Client: The target is an IrrE N-terminal-like domain-containing protein from a marine sediment metagenome: MKIKVPPTIKVLSHTYNVRFDTKDLVANGAMGLTRHLHQEIILDGVNVPPSELNQTFLHELLHIVERHFCLKLGDDDIDRISEGMAVVLFDNLGIELDWSGIKEE

The starting design is a 63-residue minibinder: MKKEIKKIAKKALKVFKKFAEEVEEEAKKGKIKSSVSVEKMMELFKIVLNILFPGVKIDLSEL

In silico complex, binder last:
């Protein structure tokens, strides 16, 4: 099954934009970023292998969920949970993410 | 297509529950530090699934 990654993600009343920005990530020394003030998820569609891209996307989604559901998750728990979700979705069930709708900014 | 996506989501939650139970067991043994319950991990995955499949409206109470 192939799922197109939406360019916008709505969590409760908030809408986050998904975009690629290699320069911004290199400048911040990060593989992915969630910017709550700008309501953005920033990913690296160039340098990051597909499995890392997919898992990083789930990791950034959990930061949005954590903030707007007022949760206090630890960094290790976010990493562990996003890795477990990735294994189930992408390895066990064979789901593929289609990134063709995501723009480089 | 809605029925197939809903079936896949239910299967994903069943498989993920085993992962979540493993995490809880390892935390009980002191091998890892985790403060997130099985129940909370399942709720988080249901929320993520509804983000990934917005047209299906996976009912959080049914799963």
């Amino acid at each position: 099954m192939k799922i197109k990654v939406p360019p916008t993600i709505k969590v409760l009343s908030h809408t986050y934009n998904v975009r690629f920005d290699t320069k911004d990530l290199v400048a911040n020394g990060a593989m992915g970023l969630t910017r709550h003030l700008h309501q953005e998820i920033i990913l690296d569609g160039v340098n990051v292998p597909p499995s890392e891209l997919n898992q990083t996307f789930l990791h950034e989604l959990l930061h949005i969920v954590e903030r707007h559901f007022c949760l206090k998750l630890g960094d290790d728990d976010i990493d562990r949970i996003s890795e477990g979700m990735a294994v189930v979705l992408f390895d066990n069930l064979g789901i593929e993410l289609d990134w063709s709708g995501i723009k480089e900014e | 297509m809605k029925k197939e996506i809903k079936k896949i989501a239910k299967k994903a939650l069943k498989v993920f529950k085993k992962f979540a139970e493993e995490v809880e067991e390892e935390a009980k043994k002191g091998k890892i530090k985790s403060s997130v319950s099985v129940e909370k991990m399942m709720e988080l995955f249901k929320i993520v699934l509804n983000i990934l499949f917005p047209g299906v409206k996976i009912d959080l109470s049914e799963l």

Where do they meet?

Consultant: The binder's two helices and its loops cover a largely hydrophobic surface that includes target Leu61, Ile81, Met85 and Val88. Charged Asp77 and Arg80 lie at one edge, and the target's N-terminal residues at another. All structures and binding outcomes here come from computation rather than experiment. Each trial modifies the best design so far, called the reference.

Client: In the first trial, binder loop residues Val36 and Phe53 touch target Asp77/Ile81 and Met1/Ile3, respectively. Does p.Val36His/p.Phe53Tyr outperform the starting design?

Consultant: No, it is predicted to underperform badly. His36 reaches target Leu73 and hydrogen-bonds to Asp77 but loses Ile81, while Tyr53 loses Met1. The new bond may not repay the lost nonpolar packing.

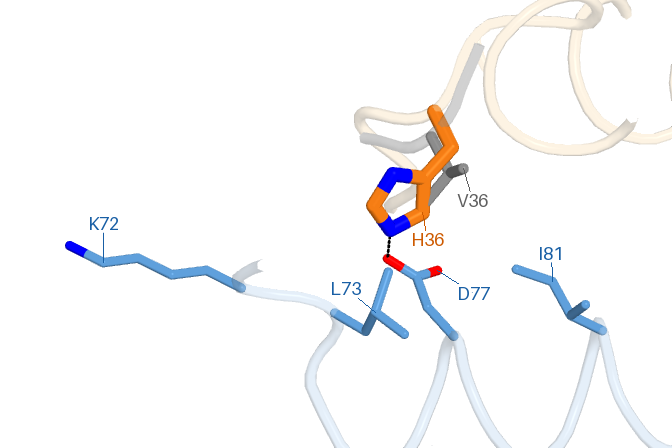
Binder p.Val36His near target Leu73, Asp77 and Ile81, with the old side chain gray, the new one orange and target residues blue. Here and below, any dashes link polar atoms that lie close in one sampled model; only those that persist from model to model count as bonds in the text.

Client: Where does p.Ile32Leu/p.Val36Tyr stand? Besides Val36, it changes loop residue Ile32, which rests on target Arg80.

Consultant: Behind the reference in predicted binding. Leu32 keeps that contact, but Tyr36 leaves target Asp77 and Ile81 and only grazes Leu73, making it the likelier culprit.

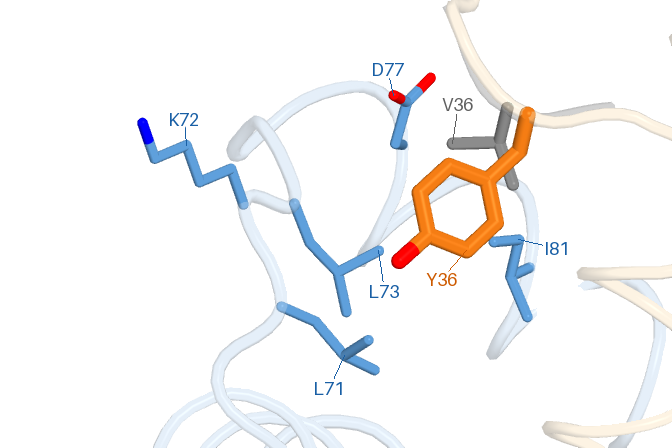
Binder p.Val36Tyr near target Leu73, Asp77 and Ile81.

Client: Ile5, in helix 1, touches target Met1, and Lys40, in helix 2, brushes target Leu71. Is p.Ile5Glu/p.Lys40Leu bad news?

Consultant: No, the prediction is good news, and both mutations enter the reference. Glu5 still touches Met1, while Leu40 skims target Leu71 and Leu73. Leucine may suit those nonpolar neighbors better than lysine, but such small contact changes explain little.

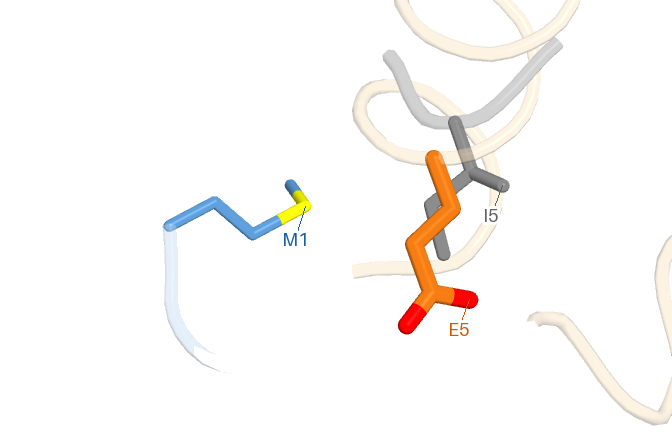
Binder p.Ile5Glu beside target Met1.

Client: Phe19, in helix 1, lies against target Arg80 and Gly84, and Leu49, in helix 2, grazes target Leu89. Does p.Phe19Tyr/p.Leu49Ser improve or worsen binding?

Consultant: It worsens predicted binding. Tyr19 keeps Gly84 and hydrogen-bonds to Arg80's backbone, while Ser49 makes no lasting contact. Burying a hydroxyl or removing the leucine could each be costly.

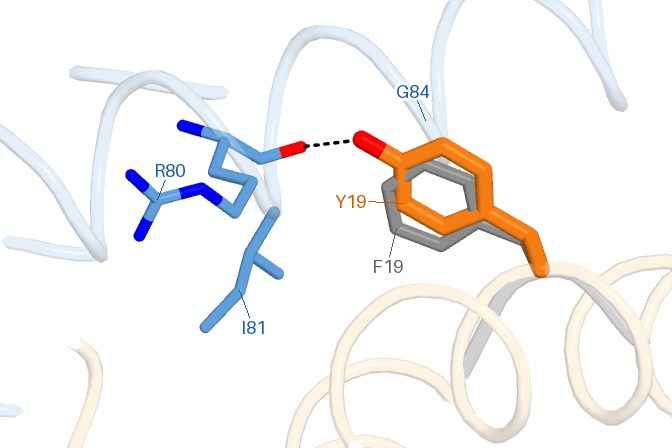
Binder p.Phe19Tyr beside target Arg80, Ile81 and Gly84.

Client: Loop residue Lys33 brushes target Asp77 and Arg80, and Ile51, in helix 2, contacts target Ile9 and Leu61. Does p.Lys33Tyr/p.Ile51Ser compromise binding?

Consultant: No, it is expected to match the reference, which stays. Tyr33 remains peripheral, and Ser51 keeps only Ile9. Gains elsewhere, such as binder Leu52 meeting target Phe57, may compensate.

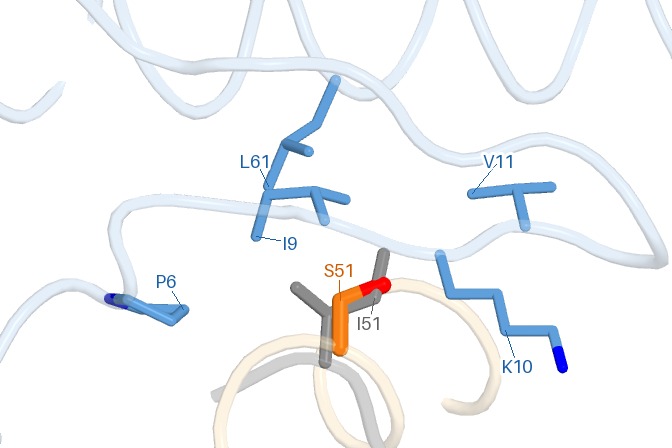
Binder p.Ile51Ser near target Ile9 and Leu61.

Client: How does p.Val36Phe/p.Phe45Met change binding? Val36 sits on target Asp77 and Ile81, and Phe45, in helix 2, covers target Met85, Val88 and Leu89.

Consultant: It leaves modelled binding about as is. Phe36 keeps both contacts and adds target Leu73, while Met45 loses Val88. Unlike histidine and tyrosine, phenylalanine retains Ile81, suggesting that nonpolar character matters more than size at position 36.

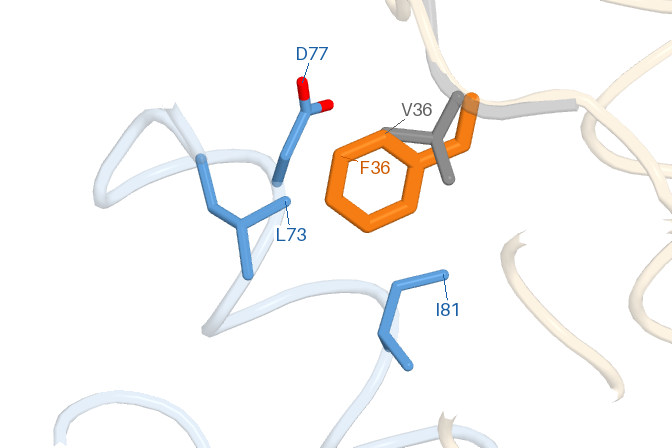
Binder p.Val36Phe beside target Leu73, Asp77 and Ile81.

Client: Ile8, in helix 1, touches target Met1, and Leu44, in helix 2, touches target Leu73. Does p.Ile8Val/p.Leu44Gly outperform the reference?

Consultant: No, it is predicted to underperform. Val8 keeps Met1 and adds target Ile95, but Gly44 makes only glancing contacts. Binder Val36 and Phe45 also lose target Ile81 and Val88, respectively. Glycine probably leaves a gap and loosens the helix.

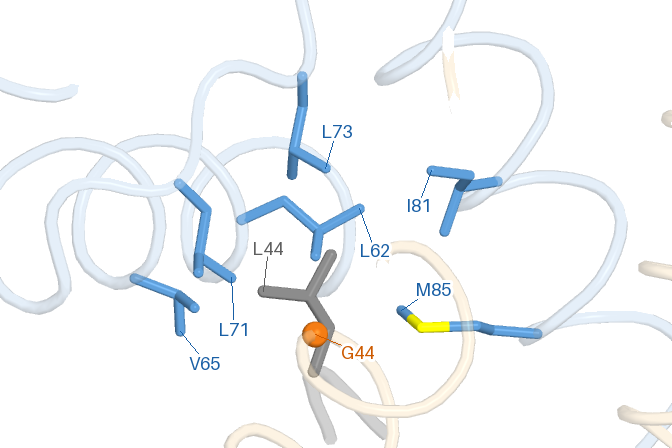
Binder p.Leu44Gly near target Leu62, Val65, Leu71 and Leu73.

Client: Phe19 and Val23, both in helix 1, share target Arg80, and Phe19 also covers target Gly84. Where does p.Phe19Asp/p.Val23Ile stand?

Consultant: Behind the reference, by prediction. Ile23 holds Arg80, but Asp19 loses both partners and scarcely reaches target Val88. A short, charged side chain probably cannot replace a ring over the flat surface that glycine leaves.

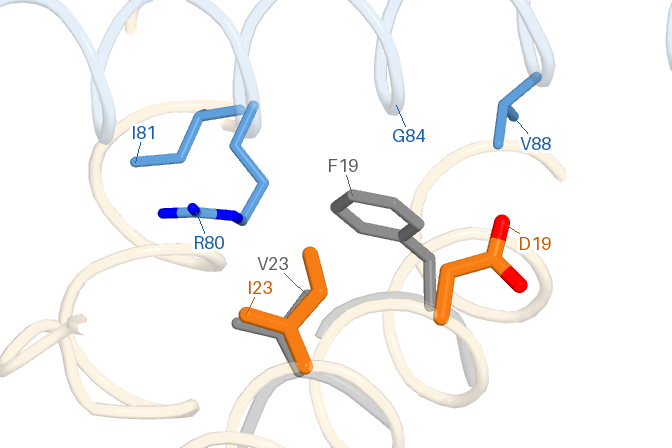
Binder p.Phe19Asp/p.Val23Ile near target Arg80, Gly84 and Val88.

Client: In the loop, Ile32 rests on target Arg80 and Ser34 hydrogen-bonds to target Asp77. Is p.Ile32Lys/p.Ser34Thr bad news?

Consultant: Neither good nor bad, as modelled. Lys32 loses steady contact, while Thr34, which also has a hydroxyl, preserves the bond. The packing at position 32 seems dispensable.

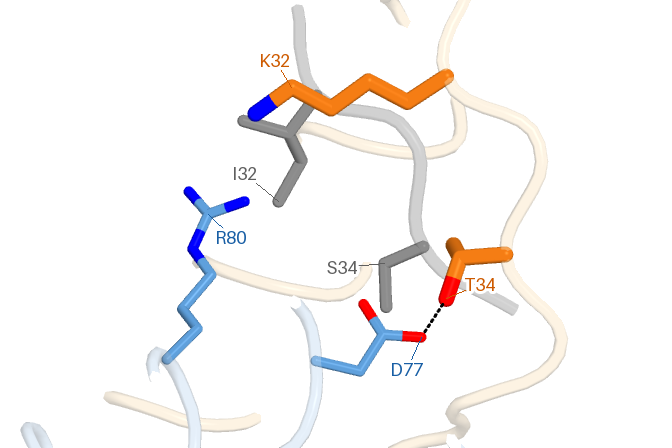
Binder p.Ile32Lys/p.Ser34Thr near target Asp77 and Arg80.

Client: In helix 1, Lys10 has no stable target contact and Val15 touches target Val88. Does p.Lys10Leu/p.Val15Ile improve or worsen binding?

Consultant: It improves predicted binding, so both mutations are carried forward. Ile15 keeps Val88 and extends to target Asn92 and Leu93, while Leu10 stays off the interface. Isoleucine's extra carbon plausibly fills spare room, although neither mutation is tried alone.

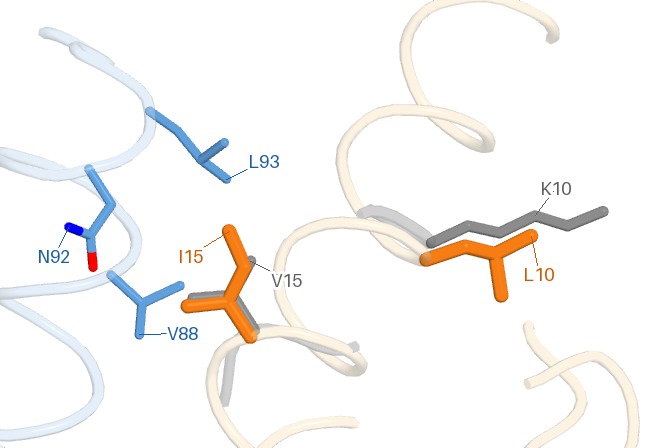
Binder p.Lys10Leu/p.Val15Ile with target Val88, Asn92 and Leu93.

Client: Also in helix 1, Glu21 is clear of the target and Val23 meets target Arg80. Does p.Glu21Lys/p.Val23Ile compromise binding?

Consultant: No, it matches the reference in the predictions. Lys21 stays clear and Ile23 only brushes Arg80. This points to Asp19 as the likelier cause of the earlier loss with Ile23.

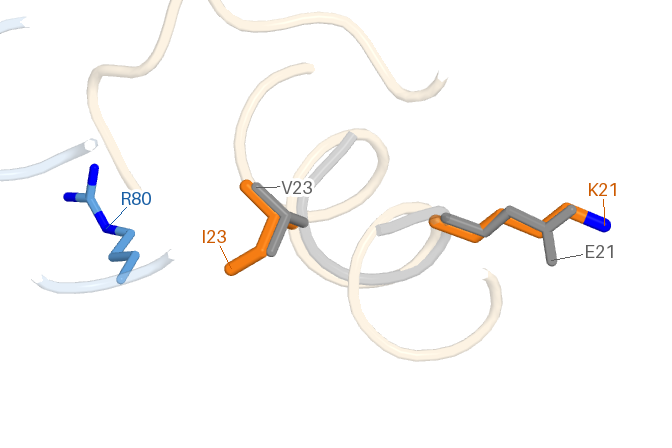
Binder p.Glu21Lys/p.Val23Ile with target Arg80.

Client: Lys29, in helix 1, has no steady target partner, and Val48, in helix 2, contacts target Met85. What does p.Lys29Ser/p.Val48Ile do?

Consultant: It leaves computed binding essentially unchanged. Ser29 remains uninvolved, and Ile48 adds target Leu61 and Leu62. Valine may already fill this spot well enough.

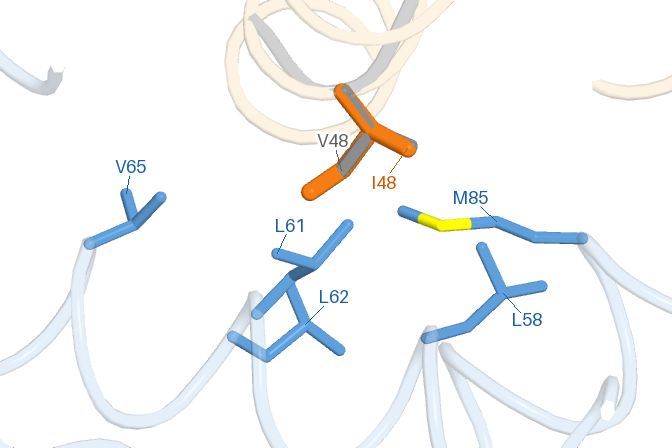
Binder p.Val48Ile beside target Leu61, Leu62 and Met85.

Client: Ser34 hydrogen-bonds to target Asp77, and Leu52, in helix 2, grazes target Ile3, Phe57 and Leu89. Does p.Ser34Val/p.Leu52Phe outperform the reference?

Consultant: No, it is expected to underperform. Phe52 presses against all three plus target Leu58 and Leu97, but Val34 loses the bond, although binder Ser35 gains one to Asp77. Since threonine is tolerated, the missing hydroxyl is a plausible cause, as is crowding by the ring.

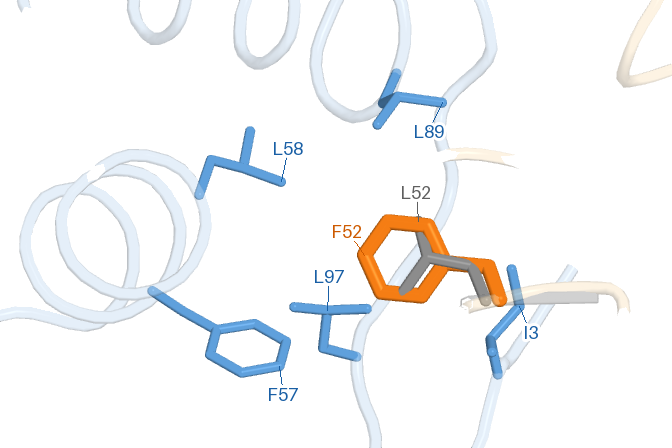
Binder p.Leu52Phe among target Ile3, Phe57, Leu58, Leu89 and Leu97.

Client: Where does p.Phe16Ile/p.Leu52Ser stand? Alongside Leu52, it replaces Phe16 of helix 1, which covers target Gly84, Met85 and Val88.

Consultant: Far behind the reference in the predictions. The binder has no reliable placement, so new contacts cannot be read. Losing a central ring and a nonpolar side chain together may undermine the interface or the binder's own fold.

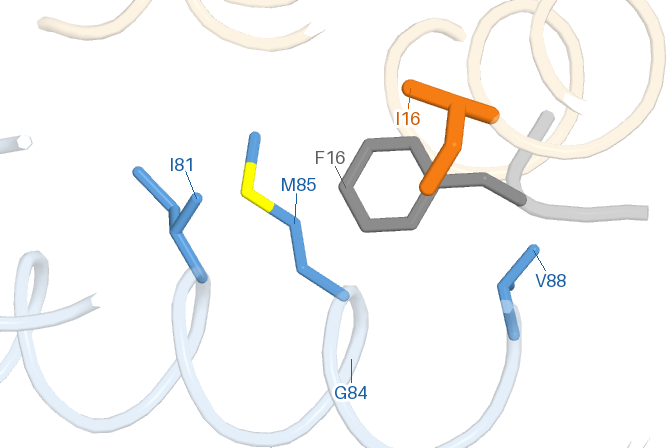
Binder p.Phe16Ile with target Gly84, Met85 and Val88.

Client: Lys14, in helix 1, makes no lasting target contact, and Val48 sits on target Met85. Is p.Lys14Arg/p.Val48Ile bad news?

Consultant: No, it is predicted to be neutral. Arg14 stays off the target, and Ile48 again adds target Leu61 and Leu62. More contacts apparently need not mean a better design.

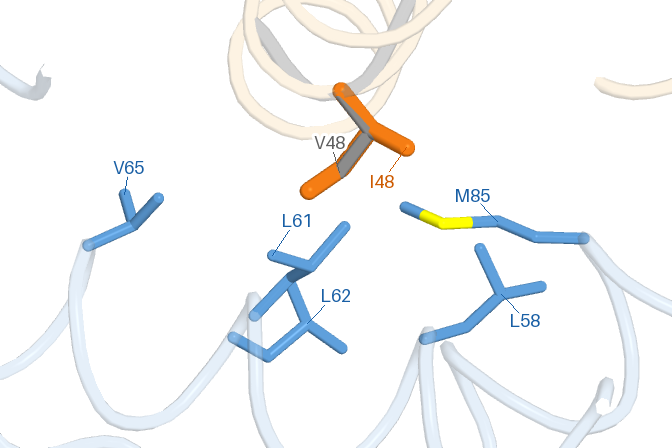
Binder p.Val48Ile near target Leu61, Leu62 and Met85.

Client: Phe45 covers target Met85, Val88 and Leu89, and Phe53 touches target Met1 and Ile3. Does p.Phe45Trp/p.Phe53Met improve or worsen binding?

Consultant: It worsens predicted binding sharply. Trp45 keeps Met85 but trades Val88 and Leu89 for target Leu58, Leu62, Ile81 and Ser82, suggesting it is too bulky for the original spot. Met53 loses Met1, as Tyr53 does, so either mutation could be responsible.

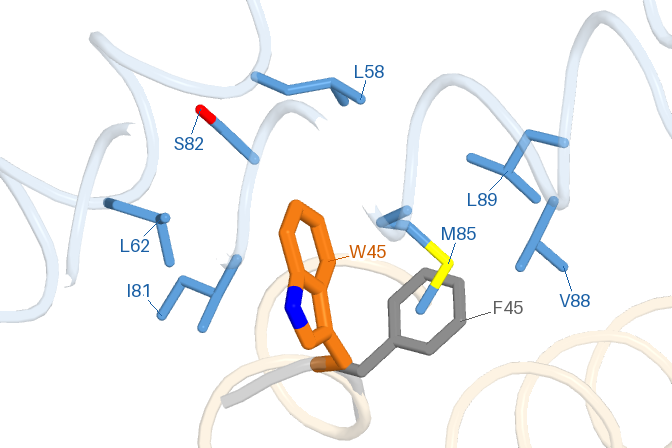
Binder p.Phe45Trp among target Leu58, Leu62, Ile81, Ser82, Met85, Val88 and Leu89.

Client: Which design is best overall?

Consultant: The one carrying p.Ile5Glu/p.Lys10Leu/p.Val15Ile/p.Lys40Leu. Its predicted binding is far better than the start's, and its interface is modelled with confidence. Its sequence is: MKKEEKKIALKALKIFKKFAEEVEEEAKKGKIKSSVSVELMMELFKIVLNILFPGVKIDLSEL

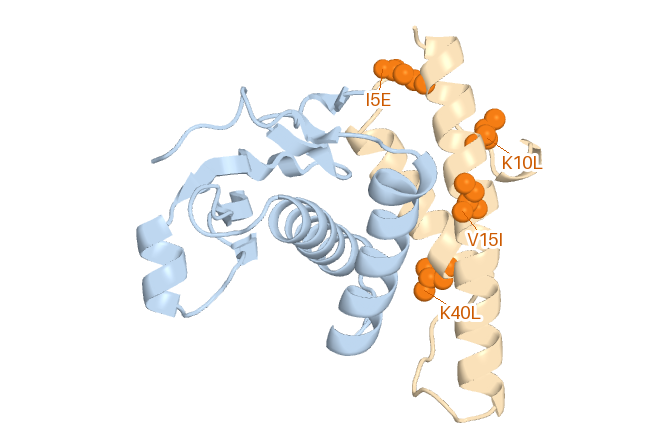
The final complex, with the target pale blue, the binder pale orange and side chains that differ from the start as orange spheres.

Client: What does this target want from a binder?

Consultant: The predictions favor nonpolar coverage of the target helix running from Arg80 to Leu93. That means binder Phe16 and Phe19 over target Gly84, Ile15 reaching target Val88, Asn92 and Leu93, and phenylalanine, or perhaps methionine, at binder position 45 against target Met85 and Leu89.

Around that core, they favor valine or phenylalanine at binder position 36 for target Ile81, leucine at 40, 44 and 52, valine or isoleucine at 48, and Phe53 against the target's N-terminus. Serine or threonine at binder position 34 supplies a hydrogen bond to target Asp77.

They disfavor designs with polar replacements at binder positions 19 or 36, glycine at 44, tryptophan at 45, or substitutions for Phe16, Leu52 or Phe53. Because mutations come in pairs, each of these individual preferences remains an inference.